The target was cob(I)yrinic acid a,c-diamide adenosyltransferase, from Bacteria candidate phyla.

Target sequence: MVSNKQHYIQFYYGMGKGKTTAALGLALRAVGHDKKVIFLQWMKGRSDIGEMKAAKLLGSNFSIHQFGPSHFTWDKPGPNEHKRLAKSGLKFLENVVAKKRYDVLVLDEIVDAVELKFIPLAKTISLIKKASAKGEVIITGHTAPKEFIKTADLVTEMKKVKHYFDKGQIARIGIEY

Starting minibinder: MSDKFEFLEQMETAVLFRVKEKVTKKEIEEFAKEYLKEQGFEYLGVVLPKSGILWVFPTPAKN

Computed backbone of the complex, before any changes:
Amino acid sequence: MVSNKQHYIQFYYGMGKGKTTAALGLALRAVGHDKKVIFLQWMKGRSDIGEMKAAKLLGSNFSIHQFGPSHFTWDKPGPNEHKRLAKSGLKFLENVVAKKRYDVLVLDEIVDAVELKFIPLAKTISLIKKASAKGEVIITGHTAPKEFIKTADLVTEMKKVKHYFDKGQIARIGIEY
Amino acid sequence: MSDKFEFLEQMETAVLFRVKEKVTKKEIEEFAKEYLKEQGFEYLGVVLPKSGILWVFPTPAKN
């Protein structure tokens, strides 16, 4: 008998490289099998990153949406603007869960938005659980609060062992963004 | 000063540090302002969650 559960919640966390990359890799695989992916990003607003550009190449089965300041909005007061955009992301997620079809839903950095107290823990957990009834859910963040570990079916830590950033390398086009 | 704060990551919208010792709000703000000034950015704000991971938010000078 195959599992009774059709969808899981996967959680990638840590201070090492790989959280967003792993989610993008899963998304690529899913699109390759004609699965629909909705990719939501908190704390990010830069439209010139590789995954935003790649979305046009992946077609109608891949959409990506950002809920963080862009260069257009960075002249506004700091954490309050981050919080406002993070809250708008939660409203967008609520609409996705209620009205959209997807096979894979990625909630990149949503755990950080909760930890920063930009969006509420209880409502976010509730939405993640509801989302997993409709498709596979991937969440990411820098830390692993107990409530998210308890909610997830798979938890992977991206632990930094060695990183060239520690020796002064800066972010590079096509590699870090 | 900088020995209380360990650099962890530069994200698109924030720089992250581990806080290694007890620090005051004033010490956090002074560190964040100095760090960002050295990087060519203006200070916008900070958040320190219970995890001990300090989030430093810049207002970027134009990029």

Every structure here was predicted, and every shift in binding came from a computational model's assessment of those structures, with nothing measured.

The first variant made three changes in the binder's loops: p.Glu12Asp, p.Thr59Asn and p.Ala61Asp. Glu12 had rested against target Lys44 and Arg46 and hydrogen-bonded to the backbone of Gly45 and Arg46. Thr59 had grazed target Trp74, and Ala61 had no steady partner. Predicted binding was essentially unchanged, so the starting design remained the current lead. The shorter Asp12 kept the same contacts, suggesting that either acid fitted, while Asn59 and Asp61 made no lasting contact.

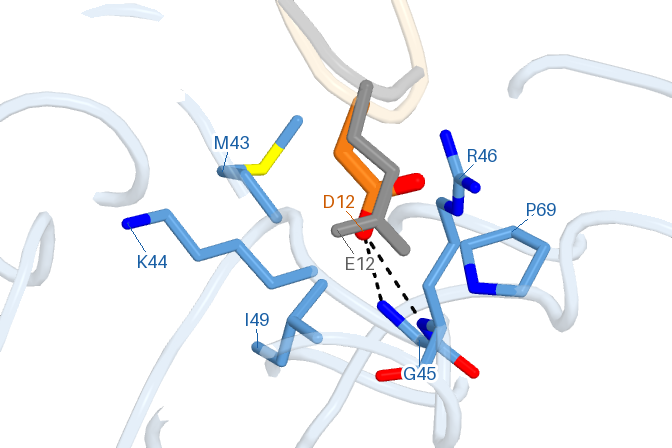
The binder's p.Glu12Asp change is shown near target Lys44, Gly45 and Arg46, with the old side chain gray, the new one orange and target residues blue. Only one of the repeated predictions is pictured each time, with dashes for its possible hydrogen bonds; the description keeps to bonds found in a majority of the models.

The second variant paired p.Glu12Asp with p.Phe57Val. On the binder's fourth strand, Phe57 had nestled against target Met43, His82 and Phe118. The predicted loss was large, and the model found no reliable placement for the binder. Since Asp12 had just been tolerated, the likelier cause was valine being too short to replace the ring.

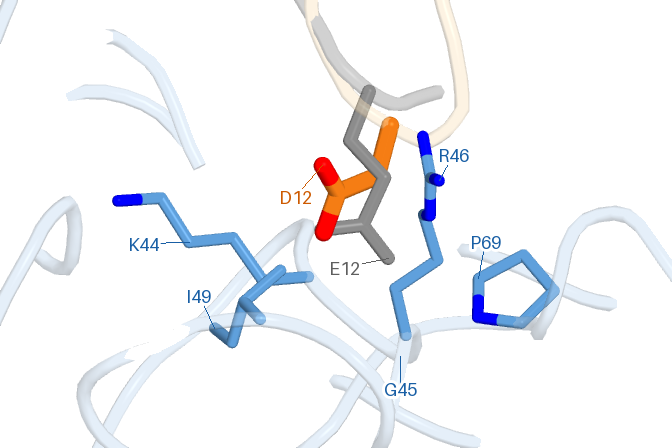
Binder p.Glu12Asp is shown beside target Lys44, Arg46 and Pro69.

Next came two loop changes, p.Thr13Tyr and p.Pro60Ile. Binder Thr13 had touched target His82 and hydrogen-bonded to the Met43 backbone, while binder Pro60 had leaned on target Trp74. Predicted binding was reduced. Tyr13 bonded instead to the target backbone from Pro69 to His71, Ile60 only brushed Trp74, and binder Phe57 lost target Phe118. The new hydrogen bonds apparently did not repay the lost contacts.

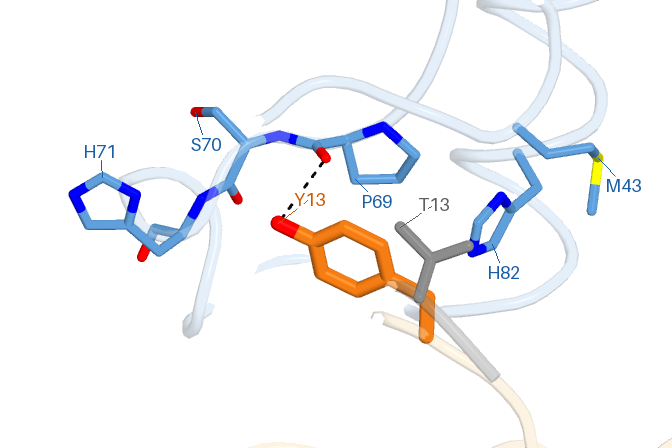
Binder p.Thr13Tyr is shown among target Met43, Pro69, Ser70, His71 and His82.

Another variant combined p.Pro49Arg, at a loop residue lying against target Glu115, with p.Phe57Tyr, at the ring beside target Met43, His82 and Phe118. Predicted binding fell sharply. No dependable complex emerged to explain why, although burying a hydroxyl or giving up proline's rigidity could each have been costly.

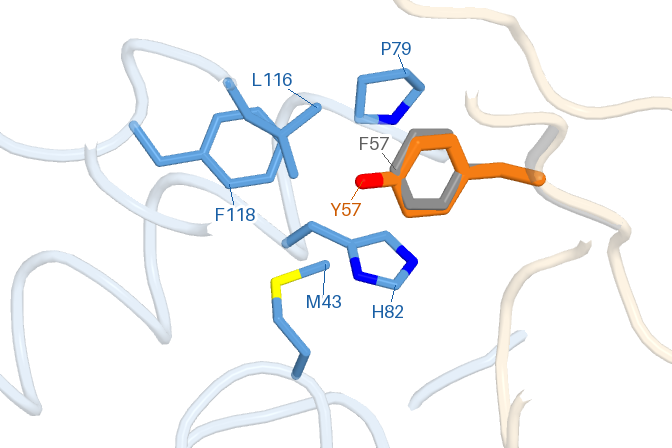
Binder p.Phe57Tyr is overlaid on the earlier design's pose, near target Met43, His82 and Phe118.

The pair p.Glu12Asp and p.Phe57Val then returned with p.Leu16Asp, which replaced a second-strand leucine touching target His142. This brought a large predicted loss and left the binding position uncertain. The pair had already fared badly, so the effect of Asp16 could not be separated.

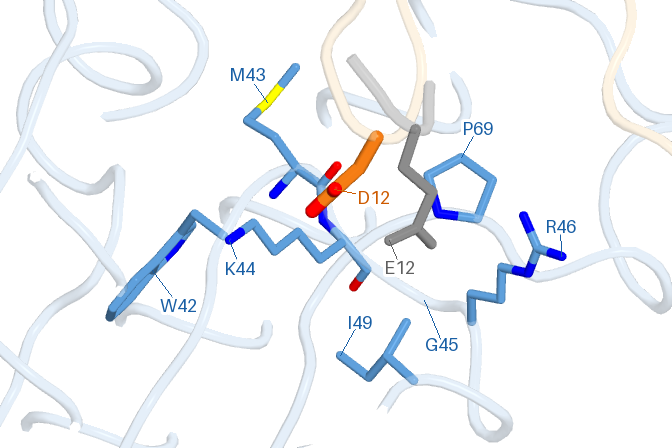
Binder p.Glu12Asp is overlaid on the earlier design's pose, beside target Lys44, Gly45 and Arg46.

The changes p.Val46Ala and p.Pro58Lys fell on the binder's third and fourth strands, where neither old residue had steadily contacted the target. Predicted binding was greatly improved, and this variant became the current lead. Ala46 and Lys58 merely skimmed target Pro79 and Pro77, respectively. Elsewhere, binder Glu42 gained a salt bridge to target Lys76, and binder Thr13 met target Pro77 and hydrogen-bonded to His82, although binder Glu12 lost its bonds to the target backbone. The benefit was probably indirect. Proline lacks the backbone NH used in strand pairing, so removing it may have let the sheet settle, but neither change was tested alone.

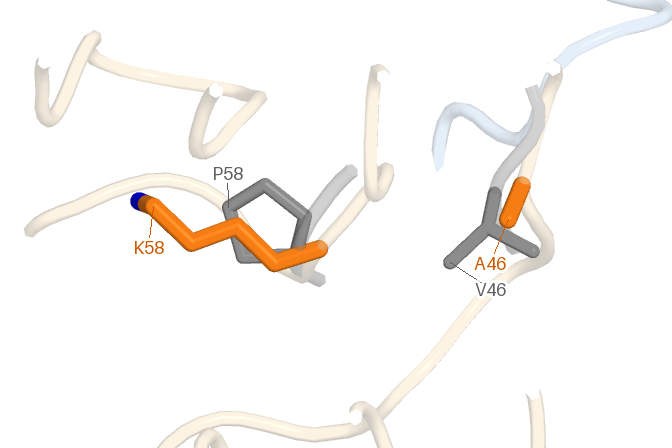
The binder's p.Pro58Lys and p.Val46Ala changes are shown, with no target residue close enough to draw.

Onto that lead went p.Glu12Asp, p.Phe57Met and p.Ala61Asp. Glu12 had been touching target Arg46 and Ser70, Phe57 had sat among target Met43, Pro79, His82 and Phe118, and Ala61 had been unengaged. A predicted gain followed, and all three changes joined the current lead. Asp12 formed a salt bridge with target Arg46 and a hydrogen bond with His71, which binder Asp61 also engaged through a backbone hydrogen bond. Met57 lay against target Gly78, Pro79, His82 and Phe118. Flexible methionine may have suited this surface, or the aspartates, earlier without benefit, may have found partners in the adjusted interface.

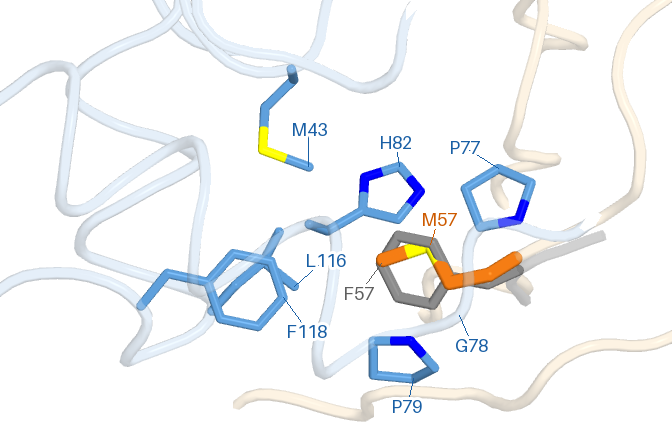
Binder p.Phe57Met is shown among target Met43, Gly78, Pro79, His82 and Phe118.

Three strand changes followed: p.Leu16Phe, p.Val47Ile and p.Ile53Val. Leu16 had contacted target His142, Val47 had met target Pro79, Leu116 and Phe118, and Ile53 had grazed target Thr143. The variant showed a large predicted loss. Phe16 kept His142 and Val53 reached target Met15, His142 and Thr143, but Ile47 lost Pro79, and binder Trp55 came away from target Asp112 and His142. The added bulk may have displaced that tryptophan.

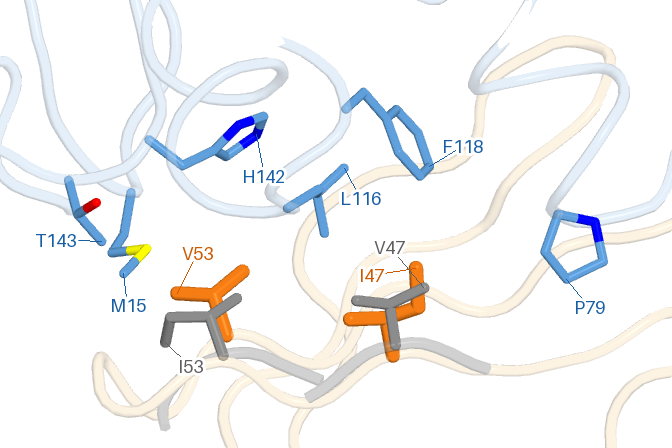
Binder p.Val47Ile and p.Ile53Val are shown with target Met15, Pro79, Leu116, Phe118 and Thr143.

The next variant carried p.Leu16Asp, p.Glu42Ile and p.Pro60Ser. Leu16 had rested on target His142, while in the loops Glu42 had paired with target Lys76 and Pro60 had touched target His71. Predicted binding was strongly reduced, and the binder could not be placed with confidence. Removing a salt bridge and putting a charge at a packing position were both plausible causes.

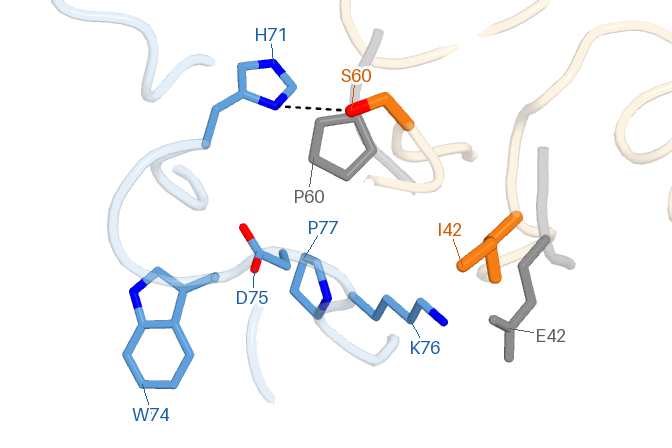
Binder p.Pro60Ser and p.Glu42Ile are shown near target His71, Trp74 and Lys76.

With p.Glu9Ser and p.Gly45Val, the binder exchanged a first-strand glutamate hydrogen-bonded to target His142 and a third-strand glycine just reaching target Pro79. The result was a steep predicted loss. Ser9 made only glancing contact, presumably being too short to keep the bond. Val45 pressed on Pro79, while binder Asp12 lost target His71, so either change could have contributed.

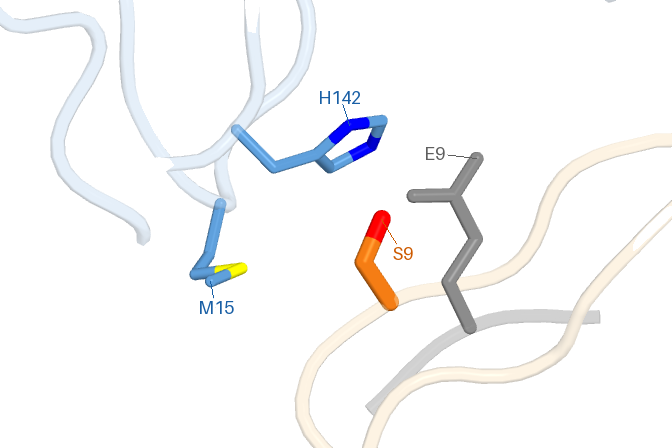
Binder p.Glu9Ser is shown beside target Met15 and His142.

Then came p.Gly45Tyr, p.Met57Trp and p.Asn63Gln. Gly45 had bordered target Pro79, Met57 had covered the patch around target His82, and the terminal Asn63 had brushed target Arg46, His71 and Tyr177. Predicted binding dropped far below the current lead. Tyr45 hydrogen-bonded to His82, Trp57 met target Met43, His82 and Phe118, and Gln63 had no steady partner. The whole binder shifted, parting its Asp12 from target His71, perhaps because two large rings crowded one patch.

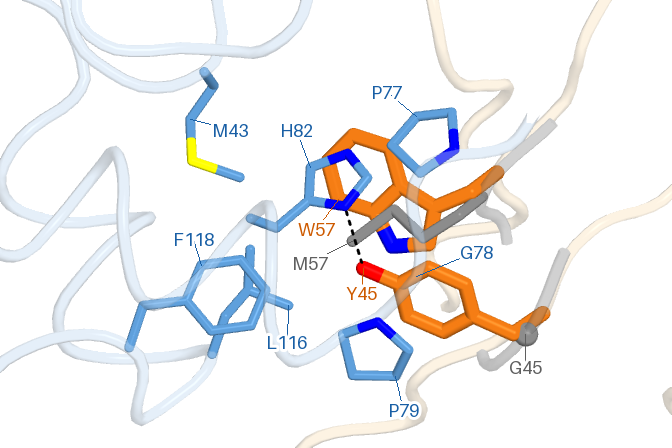
Binder p.Met57Trp and p.Gly45Tyr are shown around target Gly78, Pro79, His82 and Phe118.

On the fourth strand, p.Trp55Tyr accompanied p.Met57Phe. Trp55 had spanned target Met43, Asp112, Leu116 and His142, and Met57 had touched target Gly78, Pro79, His82 and Phe118. Predicted binding was reduced. Tyr55 hydrogen-bonded to Asp112 but no longer reached Met43 or His142, while Phe57 gained Met43 and Leu116 and lost Gly78. The new bond seemed a poor substitute for tryptophan's broad surface, though Phe57 may have shared the cost.

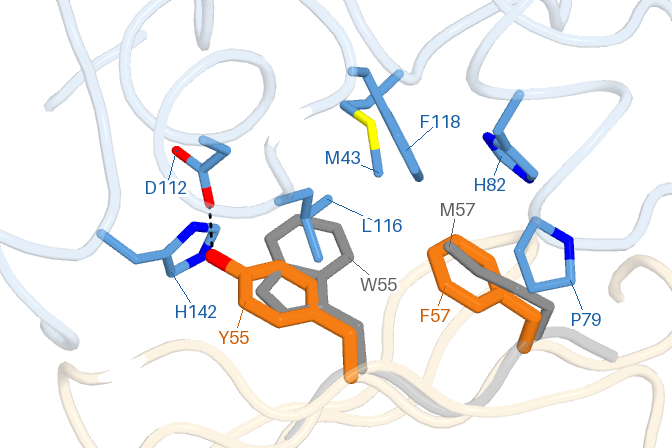
Binder p.Met57Phe and p.Trp55Tyr are shown with target Met43, Asp112, Leu116, Phe118 and His142.

A further variant altered the same tryptophan through p.Trp55Phe and added p.Pro60Ile at the proline against target His71. Here the predicted loss was large. Phe55 kept only target Asp112 and Leu116. Ile60 spread over target Pro69, Ser70 and His71, while binder Asp12 lost its hold on His71. A smaller ring and a disturbed loop probably both mattered.

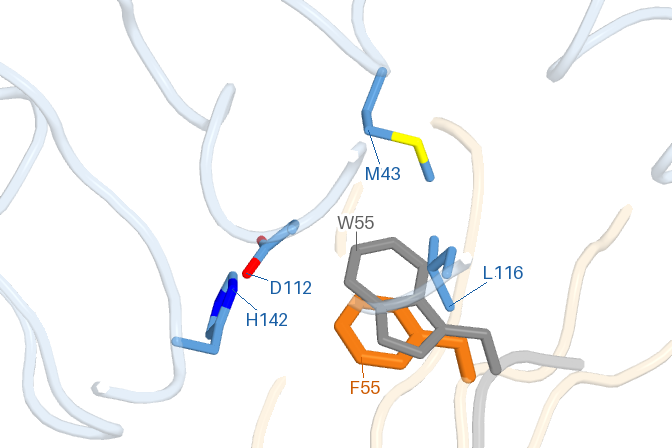
Binder p.Trp55Phe is shown among target Met43, Asp112, Leu116 and His142.

The changes p.Glu42Ala and p.Ile53Tyr replaced, respectively, the salt-bridge partner of target Lys76 and a residue lightly touching target Thr143. Predicted binding was greatly reduced. Tyr53 settled against target Met15 and Thr143, but Ala42 made no steady contact, and binder Leu44 also lost Lys76. The extra packing apparently could not offset releasing that lysine.

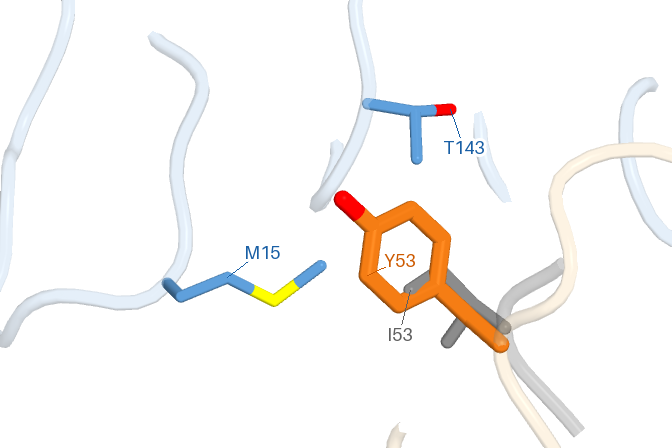
Binder p.Ile53Tyr is shown next to target Met15 and Thr143.

Another combination was p.Asp12Gln, p.Ala46Trp and p.Asn63Asp. Asp12 had linked target Arg46 and His71, whereas Ala46 and Asn63 had only skimmed the target. A large predicted loss resulted. Gln12 bonded to the backbone of target Gly45 and Arg46, giving up the salt bridge and His71. Trp46 still hardly reached target Pro79, and Asp63 made a backbone hydrogen bond with Arg46. Losing the charge at position 12 was a likely contributor.

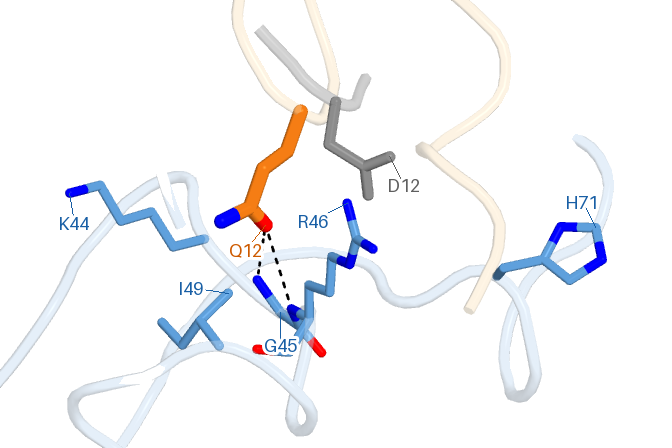
Binder p.Asp12Gln is shown near target Gly45, Arg46 and His71.

In the variant with p.Asp12Leu, p.Leu16Ile and p.Asp61Asn, both aspartates had engaged target His71, Asp12 had also paired with target Arg46, and Leu16 had lain on target His142. Predicted binding declined. Leu12 packed against target Arg46, Ser70 and His71 without polar bonds, Ile16 scarcely reached His142, and Asn61 kept the backbone hydrogen bond. The missing salt bridge and looser packing around His142 offered the likeliest explanation.

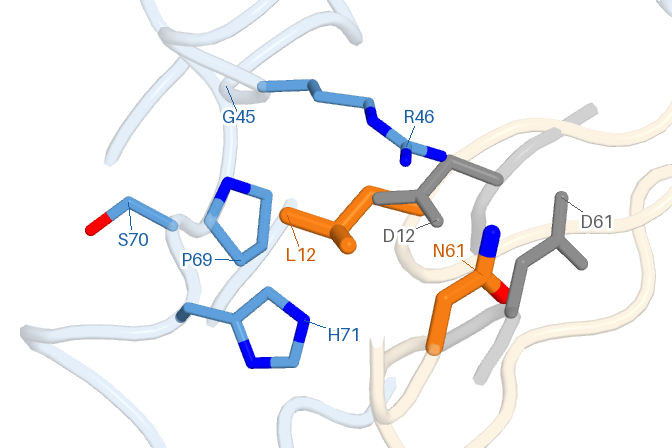
Binder p.Asp12Leu and p.Asp61Asn are shown beside target Arg46, Ser70 and His71.

The best design overall therefore carried p.Glu12Asp, p.Val46Ala, p.Phe57Met, p.Pro58Lys and p.Ala61Asp. Its interface was confidently modelled, and its predicted binding was greatly improved over the start.

Final sequence: MSDKFEFLEQMDTAVLFRVKEKVTKKEIEEFAKEYLKEQGFEYLGAVLPKSGILWVMKTPDKN

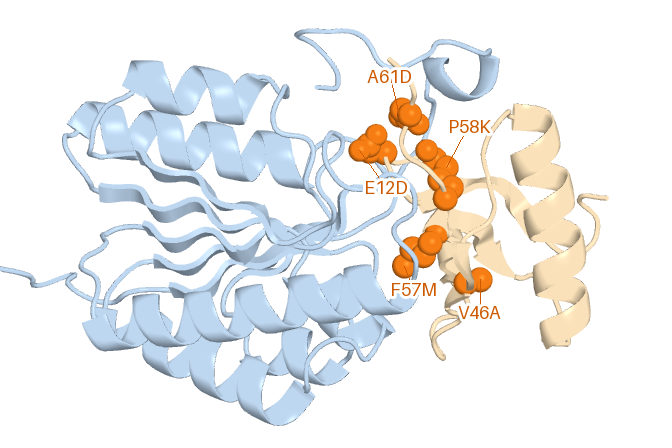
The whole final complex is shown with the target pale blue, the binder pale orange and side chains that differ from the start as orange spheres.

So what did this target want from a binder? The predictions favored a hydrophobic sheet face, with a broad tryptophan at 55 across target Met43, Asp112, Leu116 and His142, a compact valine at 47 and a flexible methionine at 57 against target Pro79 and Phe118, and leucine at 16 on target His142. Around that face they favored acids on the binder: Asp12 for target Arg46 and His71, Glu42 for target Lys76, and Glu9 for target His142. They also favored binder Ala46 and Lys58 together, despite little direct contact.

They disfavored variants that removed those acids, shrank the ring at binder position 55, added bulk at 45, replaced Pro60, or put valine, tyrosine or tryptophan at 57. Because the changes always came in groups, these preferences remained inferences, but new contacts repeatedly accompanied a predicted loss when the established anchors gave way.